The target is the ethanolamine utilization protein EutN from Rhodobacterales.

Target sequence: MHLGKVAGTVTATAKDAKLVGAKLLVTDLVDSKGKVIDPARVAVDTCGAGVGDTVLVVGGSAARMAGGLSTVPVDLAIIAVVDRVSTA

Starting minibinder: SNIYLIRIITKEKNGKVNVILTTIIDEPLTGKVLARLVDISLKKARKLKMELKTMTLEVYDEKGRLLTRVRMSAQALAAGYHHDILRMVFDQ

Here is the predicted structure of the unmutated complex.
């Protein structure tokens, strides 16, 4: 399980039928301080994330079980969106 | 102070939104405590035959200020990932 920062959206021109209807987000994997450790990974969104959101991401067999990736040819799934409010 | 207001909100696939749990805790804010509240809320949602899209956990301080919000997919909840999610968010 990895922290991520959503950096962008993926707009497919509908060339792969398996990707039609999947919400794909460009997601930077980050450390606990927000430093990018693996940039520009593609993940399937399962929880309504948007650009700028902090997310939790799972990969491999965990993504296929949690994210419903059995028919989508990507190996990462966004499974949570986390909002932290800074205190004054 | 260890006083927190916890709100758990369901969003169903048909768009219906419900606050399924509102409670006050007087204990340290840990992933274990919050995962137990999510488990209670999941049991309630199942009894009510809800078709969940997401479940959102909100934590407020004793002054009513929102500290943290975690929105989790129904798929992640069905796989039990809310335990790991909440430990990762709250036990750091």

All structures and binding outcomes described here are computed predictions, not measurements.

The first variant is Q75G. In the starting design, Q75 sits in the binder's second helix and rests against target A66. The variant ranks better and becomes the best design so far. G75 only grazes target M65 and A66, while binder S73 gains a contact with target I79 and binder M88 loses one with target H2. Removing the side chain may let this helix settle closer to the target.

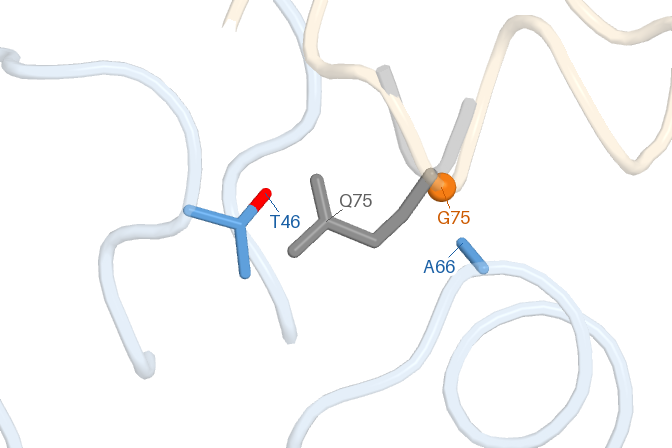
Q75G near target T46 and A66, with the old side chain in gray, the new one in orange and target residues in blue. Here and below, any dashes link polar atoms that lie close in one sampled model; only those that persist from model to model count as bonds in the text.

Next comes L67K/R69E/Y81F. L67 and R69, in the binder's fourth strand, make backbone hydrogen bonds to target V85 and D83, respectively, and Y81, in its third helix, lies against target A62, A66 and I79. Computed binding is about the same, and the mutations are not kept. The backbone bonds survive, although E69 puts a negative charge near target D83, and F81 covers the same residues as tyrosine. Strand pairing uses main-chain atoms, which probably explains the tolerance.

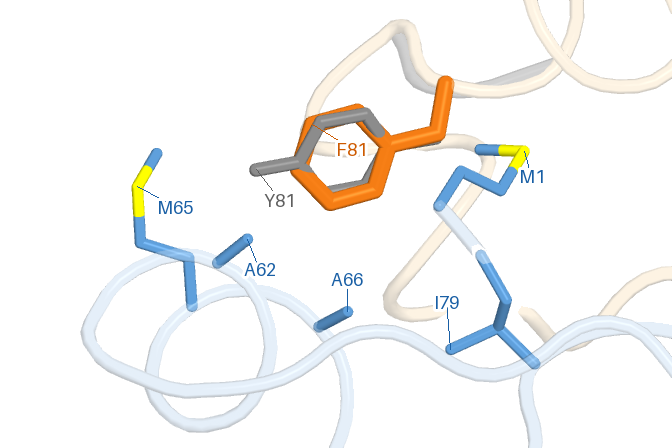
Y81F beside target M1, A62, M65, A66 and I79.

L66F/S73A changes both ends of that strand. L66, in the preceding loop, only brushes target V85. S73 hydrogen-bonds to target T46, contacts T46, C47 and I79, and pairs with the I79 backbone. The result is a predicted gain, and both mutations are carried forward. F66 lies against target D83 and V85, while A73 gives up the bond to T46 but keeps the rest. Binder T68 now meets target R84, though binder V70 leaves target V82. The ring's broader surface may help, but neither mutation is tested alone.

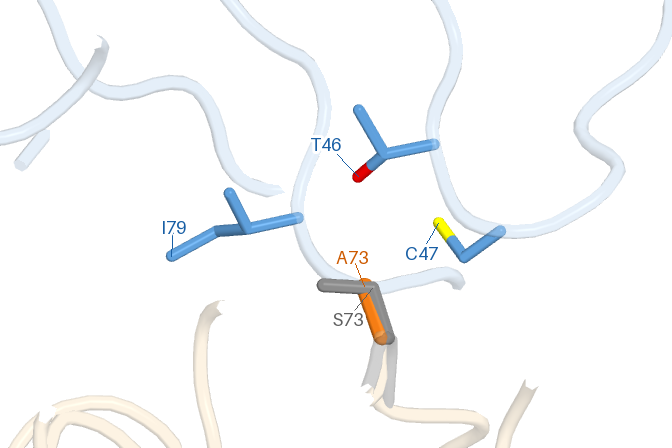
S73A with target T46, C47 and I79.

In K53D/A76L/V89A, binder K53 has no lasting target contact, and A76, in the second helix, touches target I79. V89, in the third helix, sits against target V82 and makes a backbone hydrogen bond to target R84. The combination is predicted to be harmless but no improvement, so it is set aside. L76 reaches further, to target M65 and A66, A89 keeps the valine's contacts, and binder F66 loses target D83. Small gains and losses may cancel.

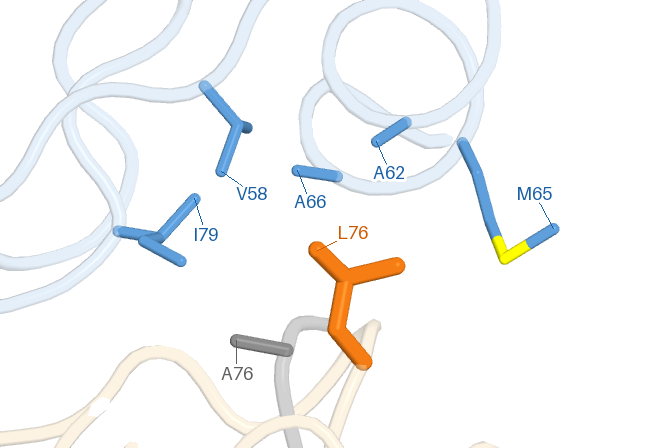
A76L among target V58, A62, M65, A66 and I79.

L34M/A74G/Y81L alters a residue in each binder helix. L34 and A74 make no steady contact with the target, and Y81 at this stage leans on target A62. The modelled interface improves, making this the best design so far. M34 and G74 still stay clear of the target, while L81 rests on target I79. Leucine may suit this nonpolar patch better than a bulky ring, although the other mutations could contribute by adjusting the binder's fold.

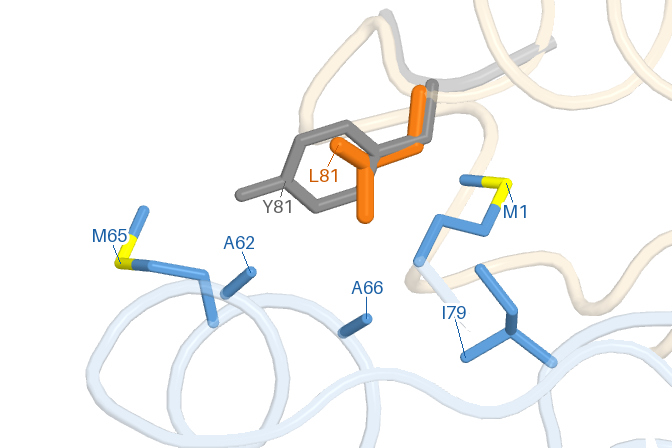
Y81L near target M1, A62, M65, A66 and I79.

The next variant is T68D/G75D/I85M. T68, in the fourth strand, contacts target R84, and G75 skims target M65 and A66. I85, in the third helix, nestles among target M1, L56, I79 and A80. Computed binding goes down, and the variant is dropped. D68 forms a salt bridge with target R84, but D75 puts a charge against nonpolar target A66, and M85 loses target A80. Either of those changes could outweigh the new charge pair.

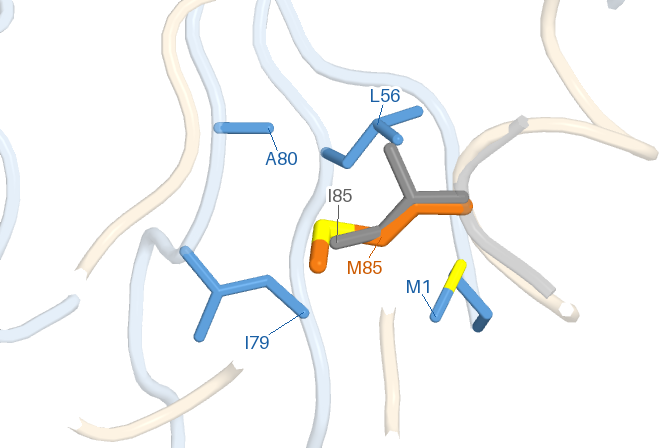
I85M with target M1, L56, I79 and A80.

R69H/M72F/I85V involves R69, which has both a backbone bond and a salt bridge to target D83, and M72, a fourth-strand residue in faint contact with target C47, I79 and A80. It also shortens I85 in its hydrophobic patch. This variant ranks far worse and is discarded. It cannot be placed reliably on the target, so its contacts are unknown. Position 69 tolerated glutamate earlier, which casts more suspicion on the other mutations without proving either responsible.

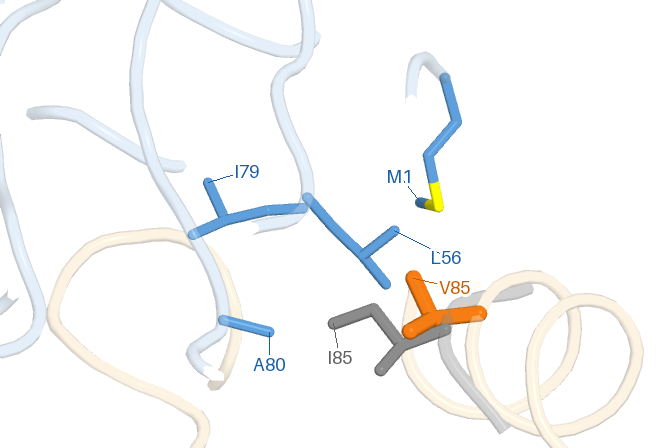
I85V laid onto the earlier design's pose, with target M1, L56, I79 and A80.

In K53S/G75K/V89W, K53 of the binder's third strand lies just within reach of target T46, G75 is close to target M65 and A66, and V89 contacts target V82 and R84. The outcome is a predicted loss, and nothing is kept. S53 remains marginal, K75 presses on target A66, and W89 spreads over target V82, D83 and R84. Despite the added contact, the larger side chains may hold the binder's helices away from their preferred position.

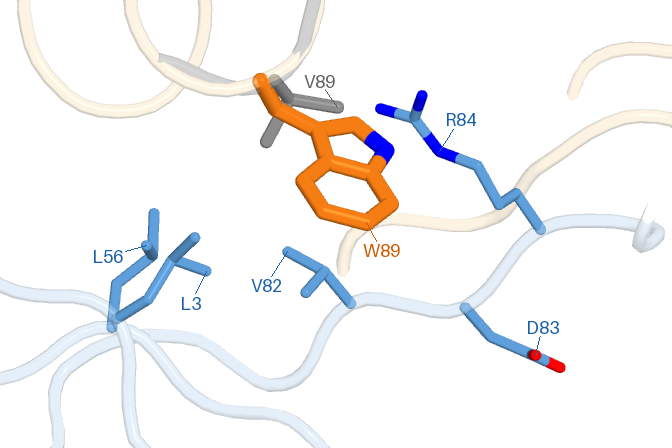
V89W beside target L3, L56, V82, D83 and R84.

V89M changes only the valine that sits on target V82 and bonds through its backbone to target R84. It ranks worse, so valine stays. M89 preserves both interactions, and binder M88 picks up target L3, so the contacts do not explain the loss. Since alanine was tolerated in one combination and tryptophan appeared in a poorer one, this position may prefer a compact side chain.

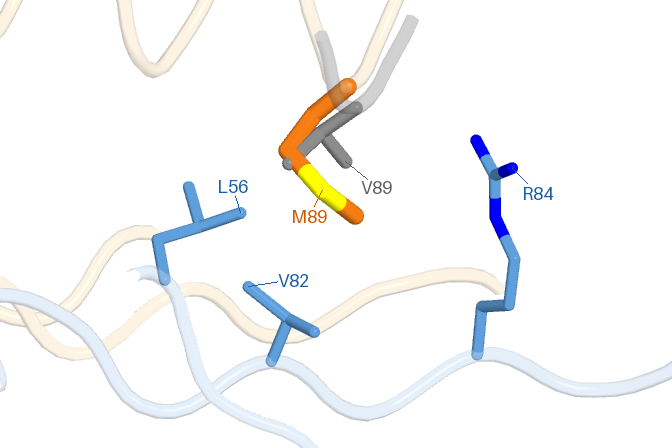
V89M near target L56, V82 and R84.

G75M/L81V replaces the glycine near target M65 and A66 and the leucine resting on target I79. The modelled interface deteriorates, and the pair is not adopted. M75 contacts target T46 and A66, V81 scarcely reaches target M1 and I79, and binder D84 loses its contact with target M1. Valine may be too short to cover the patch. Methionine may also crowd position 75, where every side chain tried belongs to a design that ranks below its glycine counterpart.

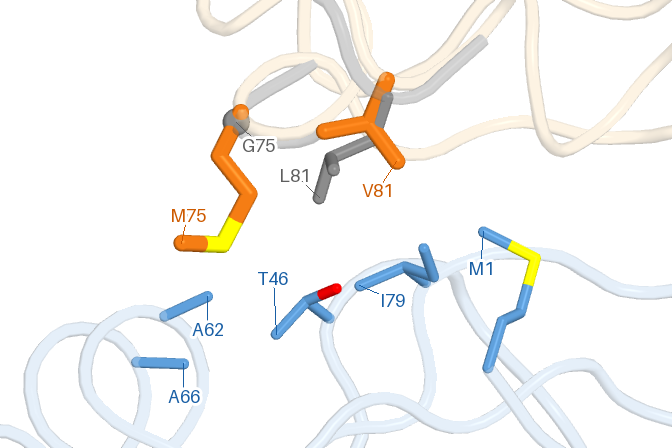
G75M/L81V with target M1, T46, A62, A66 and I79.

T68V swaps the hydroxyl for a methyl group on the threonine that lies against target R84. Computed binding is essentially unchanged, and threonine is retained. V68 makes the same contact. The side chains have nearly the same shape, and both suit a strand, so the hydroxyl appears to contribute little.

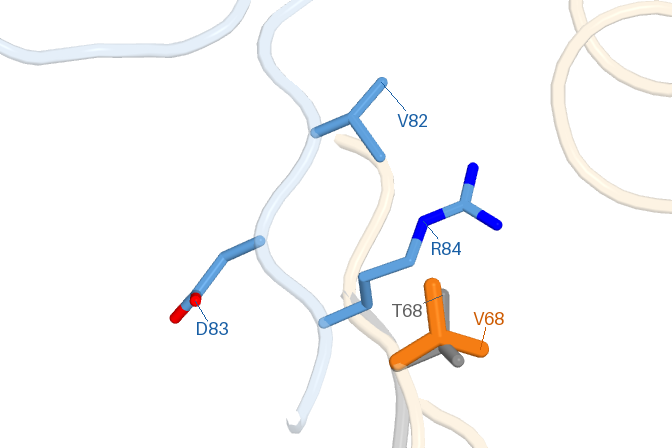
T68V alongside target V82, D83 and R84.

M72K changes the strand methionine that lightly touches target C47, I79 and A80. The predicted loss is large, and the mutation is rejected. No dependable binding pose emerges, so any explanation is tentative. Methionine may help pack the binder's strand and helices against the target, in a place that accepts a charge poorly. The earlier variant containing F72 also lacked a reliable pose, which suggests that shape could matter as well.

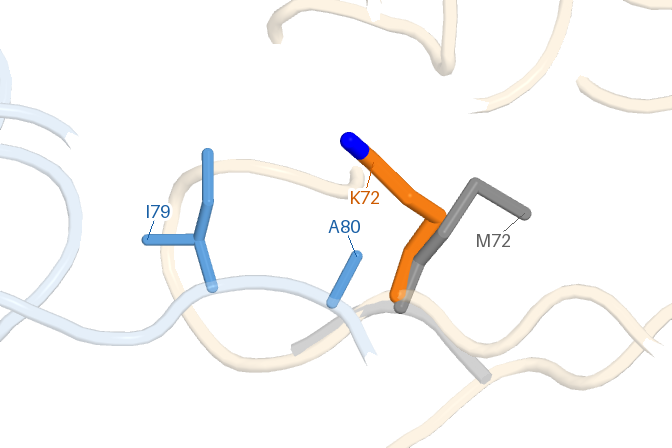
M72K superimposed on the earlier design's pose, with target I79 and A80.

I85Y puts an aromatic residue in place of the isoleucine that contacts target M1, L56, I79 and A80. Computed binding falls sharply, so isoleucine stays. Y85 still meets target M1, L56 and I79 but loses A80, as methionine did. A rigid ring with a polar tip probably fits this hydrophobic site poorly. With the methionine and valine variants also ranking worse, albeit in combinations, the site seems to favor isoleucine's particular size and branching.

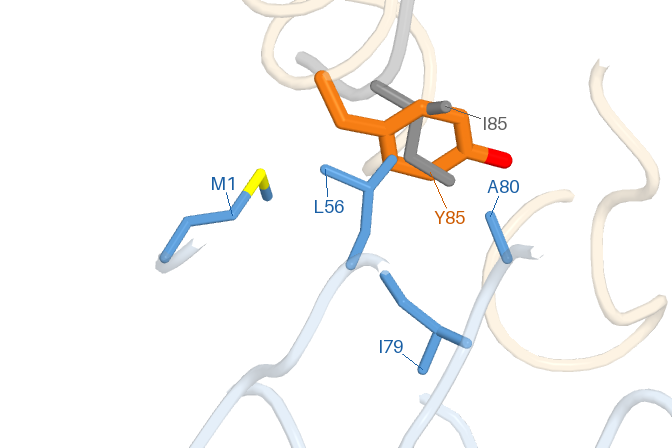
I85Y among target M1, L56, I79 and A80.

L81M/D84P changes nearby residues of the third helix, with L81 on target I79 and D84 on target M1. Together the mutations are predicted to be harmful, and they are left out. M81 extends to target A62 and A66 as well as I79, and P84 still touches target M1. The contacts offer no clear cause. Proline lacks a backbone NH and may distort the helix, but its effect cannot be separated from methionine's.

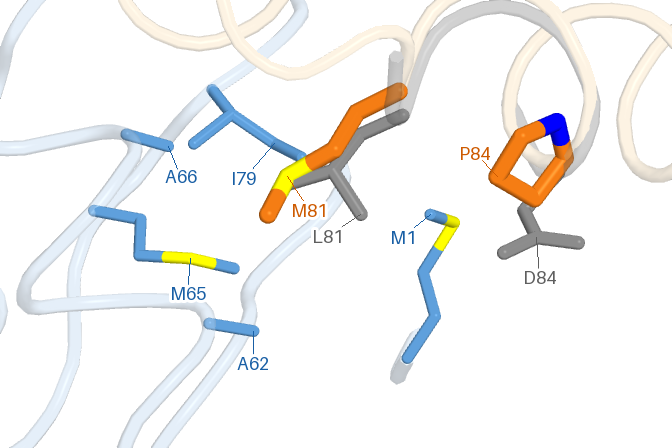
L81M/D84P near target M1, A62, M65, A66 and I79.

F66E/A73S returns to the ends of the fourth strand. F66 covers target D83 and V85, and A73 contacts target T46 and I79 while pairing with the I79 backbone. The variant ranks worse and is not carried forward. S73 regains its hydrogen bond to target T46 and its contact with C47, but E66 hardly reaches target V85, and binder R69 loses its salt bridge to target D83. Trading a ring for a negative charge near that aspartate is a plausible cost, which the restored hydrogen bond does not appear to offset.

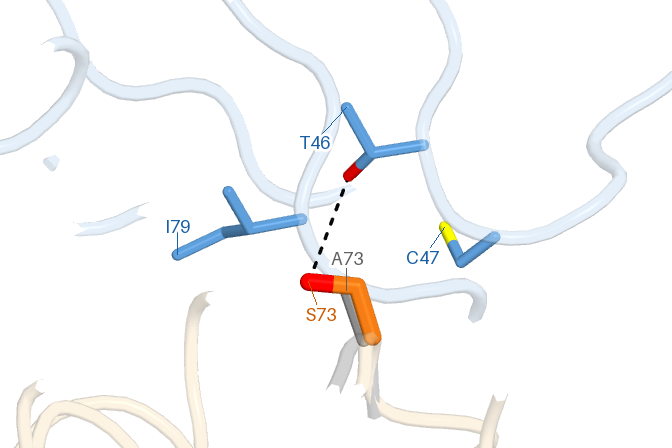
A73S with target T46, C47 and I79.

R71W alters the middle of the same strand. R71 hydrogen-bonds to the backbone of target C47 and G48, and it both lies against and pairs with target V81. The variant ranks far worse, so arginine remains. W71 keeps the interactions with target V81 but loses the bonds to C47 and G48. Arginine's long reach and multiple hydrogen-bond donors probably anchor this target loop in a way tryptophan cannot.

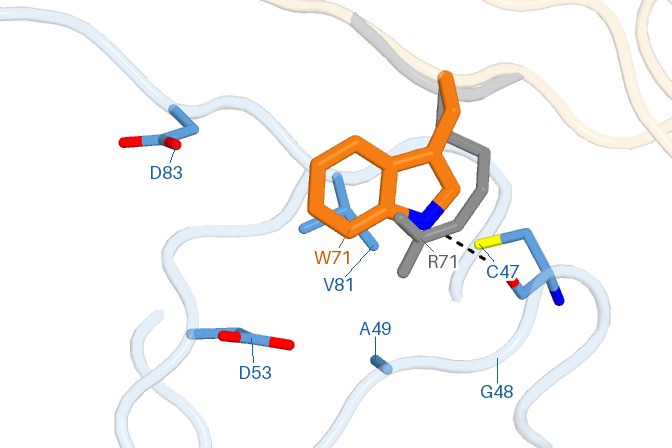
R71W beside target C47, G48, A49, D53, V81 and D83.

A76M lengthens the second-helix alanine that touches target I79. The modelled interface deteriorates markedly, and alanine is kept. M76 contacts target A66 as well as I79, but binder L81 loses its hold on I79. Methionine may displace that leucine from the patch they share. Size alone is an incomplete explanation, because L76 was tolerated in an earlier combination, when position 81 was still tyrosine.

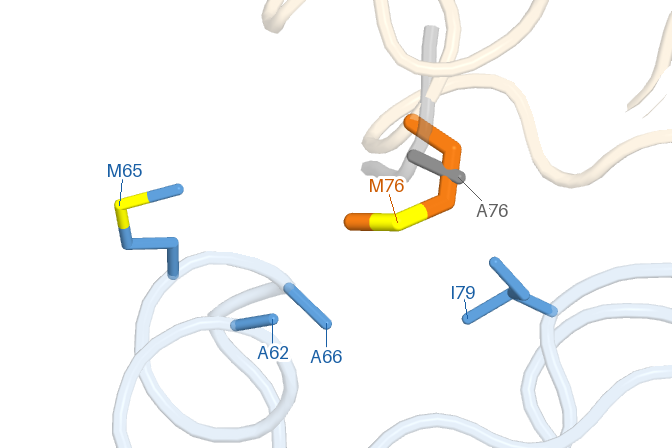
A76M with target A62, M65, A66 and I79.

The best design overall carries L34M/L66F/S73A/A74G/Q75G/Y81L. It ranks far better than the starting design, and its interface is predicted with confidence.

Final sequence: SNIYLIRIITKEKNGKVNVILTTIIDEPLTGKVMARLVDISLKKARKLKMELKTMTLEVYDEKGRFLTRVRMAGGALAAGLHHDILRMVFDQ

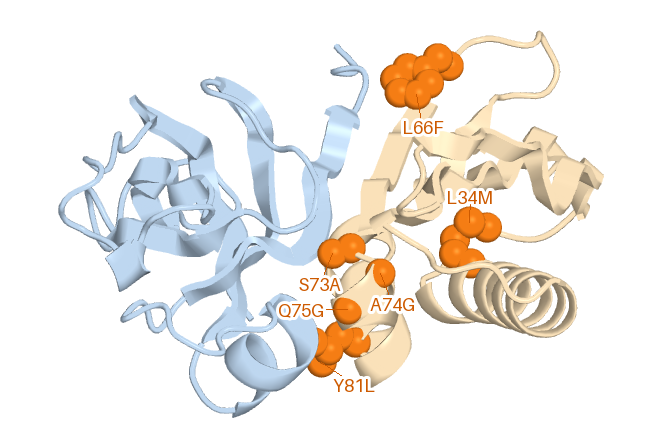
The final complex, with the target in pale blue, the binder in pale orange and side chains that differ from the start as orange spheres.

For this target, the predictions favor a binder strand that pairs, through positions 67, 69, 71 and 73, with the backbone of target V85, D83, V81 and I79. Side chains at 67 to 69 seem fairly permissive. Position 71 needs arginine's hydrogen bonds to target C47 and G48, and methionine is best retained at 72 despite its light contact. Phenylalanine at 66 and alanine at 73 are favored as a pair.

Beside the strand, the predictions favor closely fitted nonpolar side chains over target M1, L56, I79, A80 and V82. That means isoleucine at binder position 85 and a compact residue such as valine at 89, with L81 and M88 covering the surface nearby. Near target M65 and A66, they favor glycine at 75 and alanine at 76. The changes to avoid are tryptophan at 71, lysine at 72, tyrosine at 85 and methionine at 76 or 89, and, less certainly, an acid at 66 or proline at 84. Extra contacts from a larger side chain do not by themselves raise predicted binding.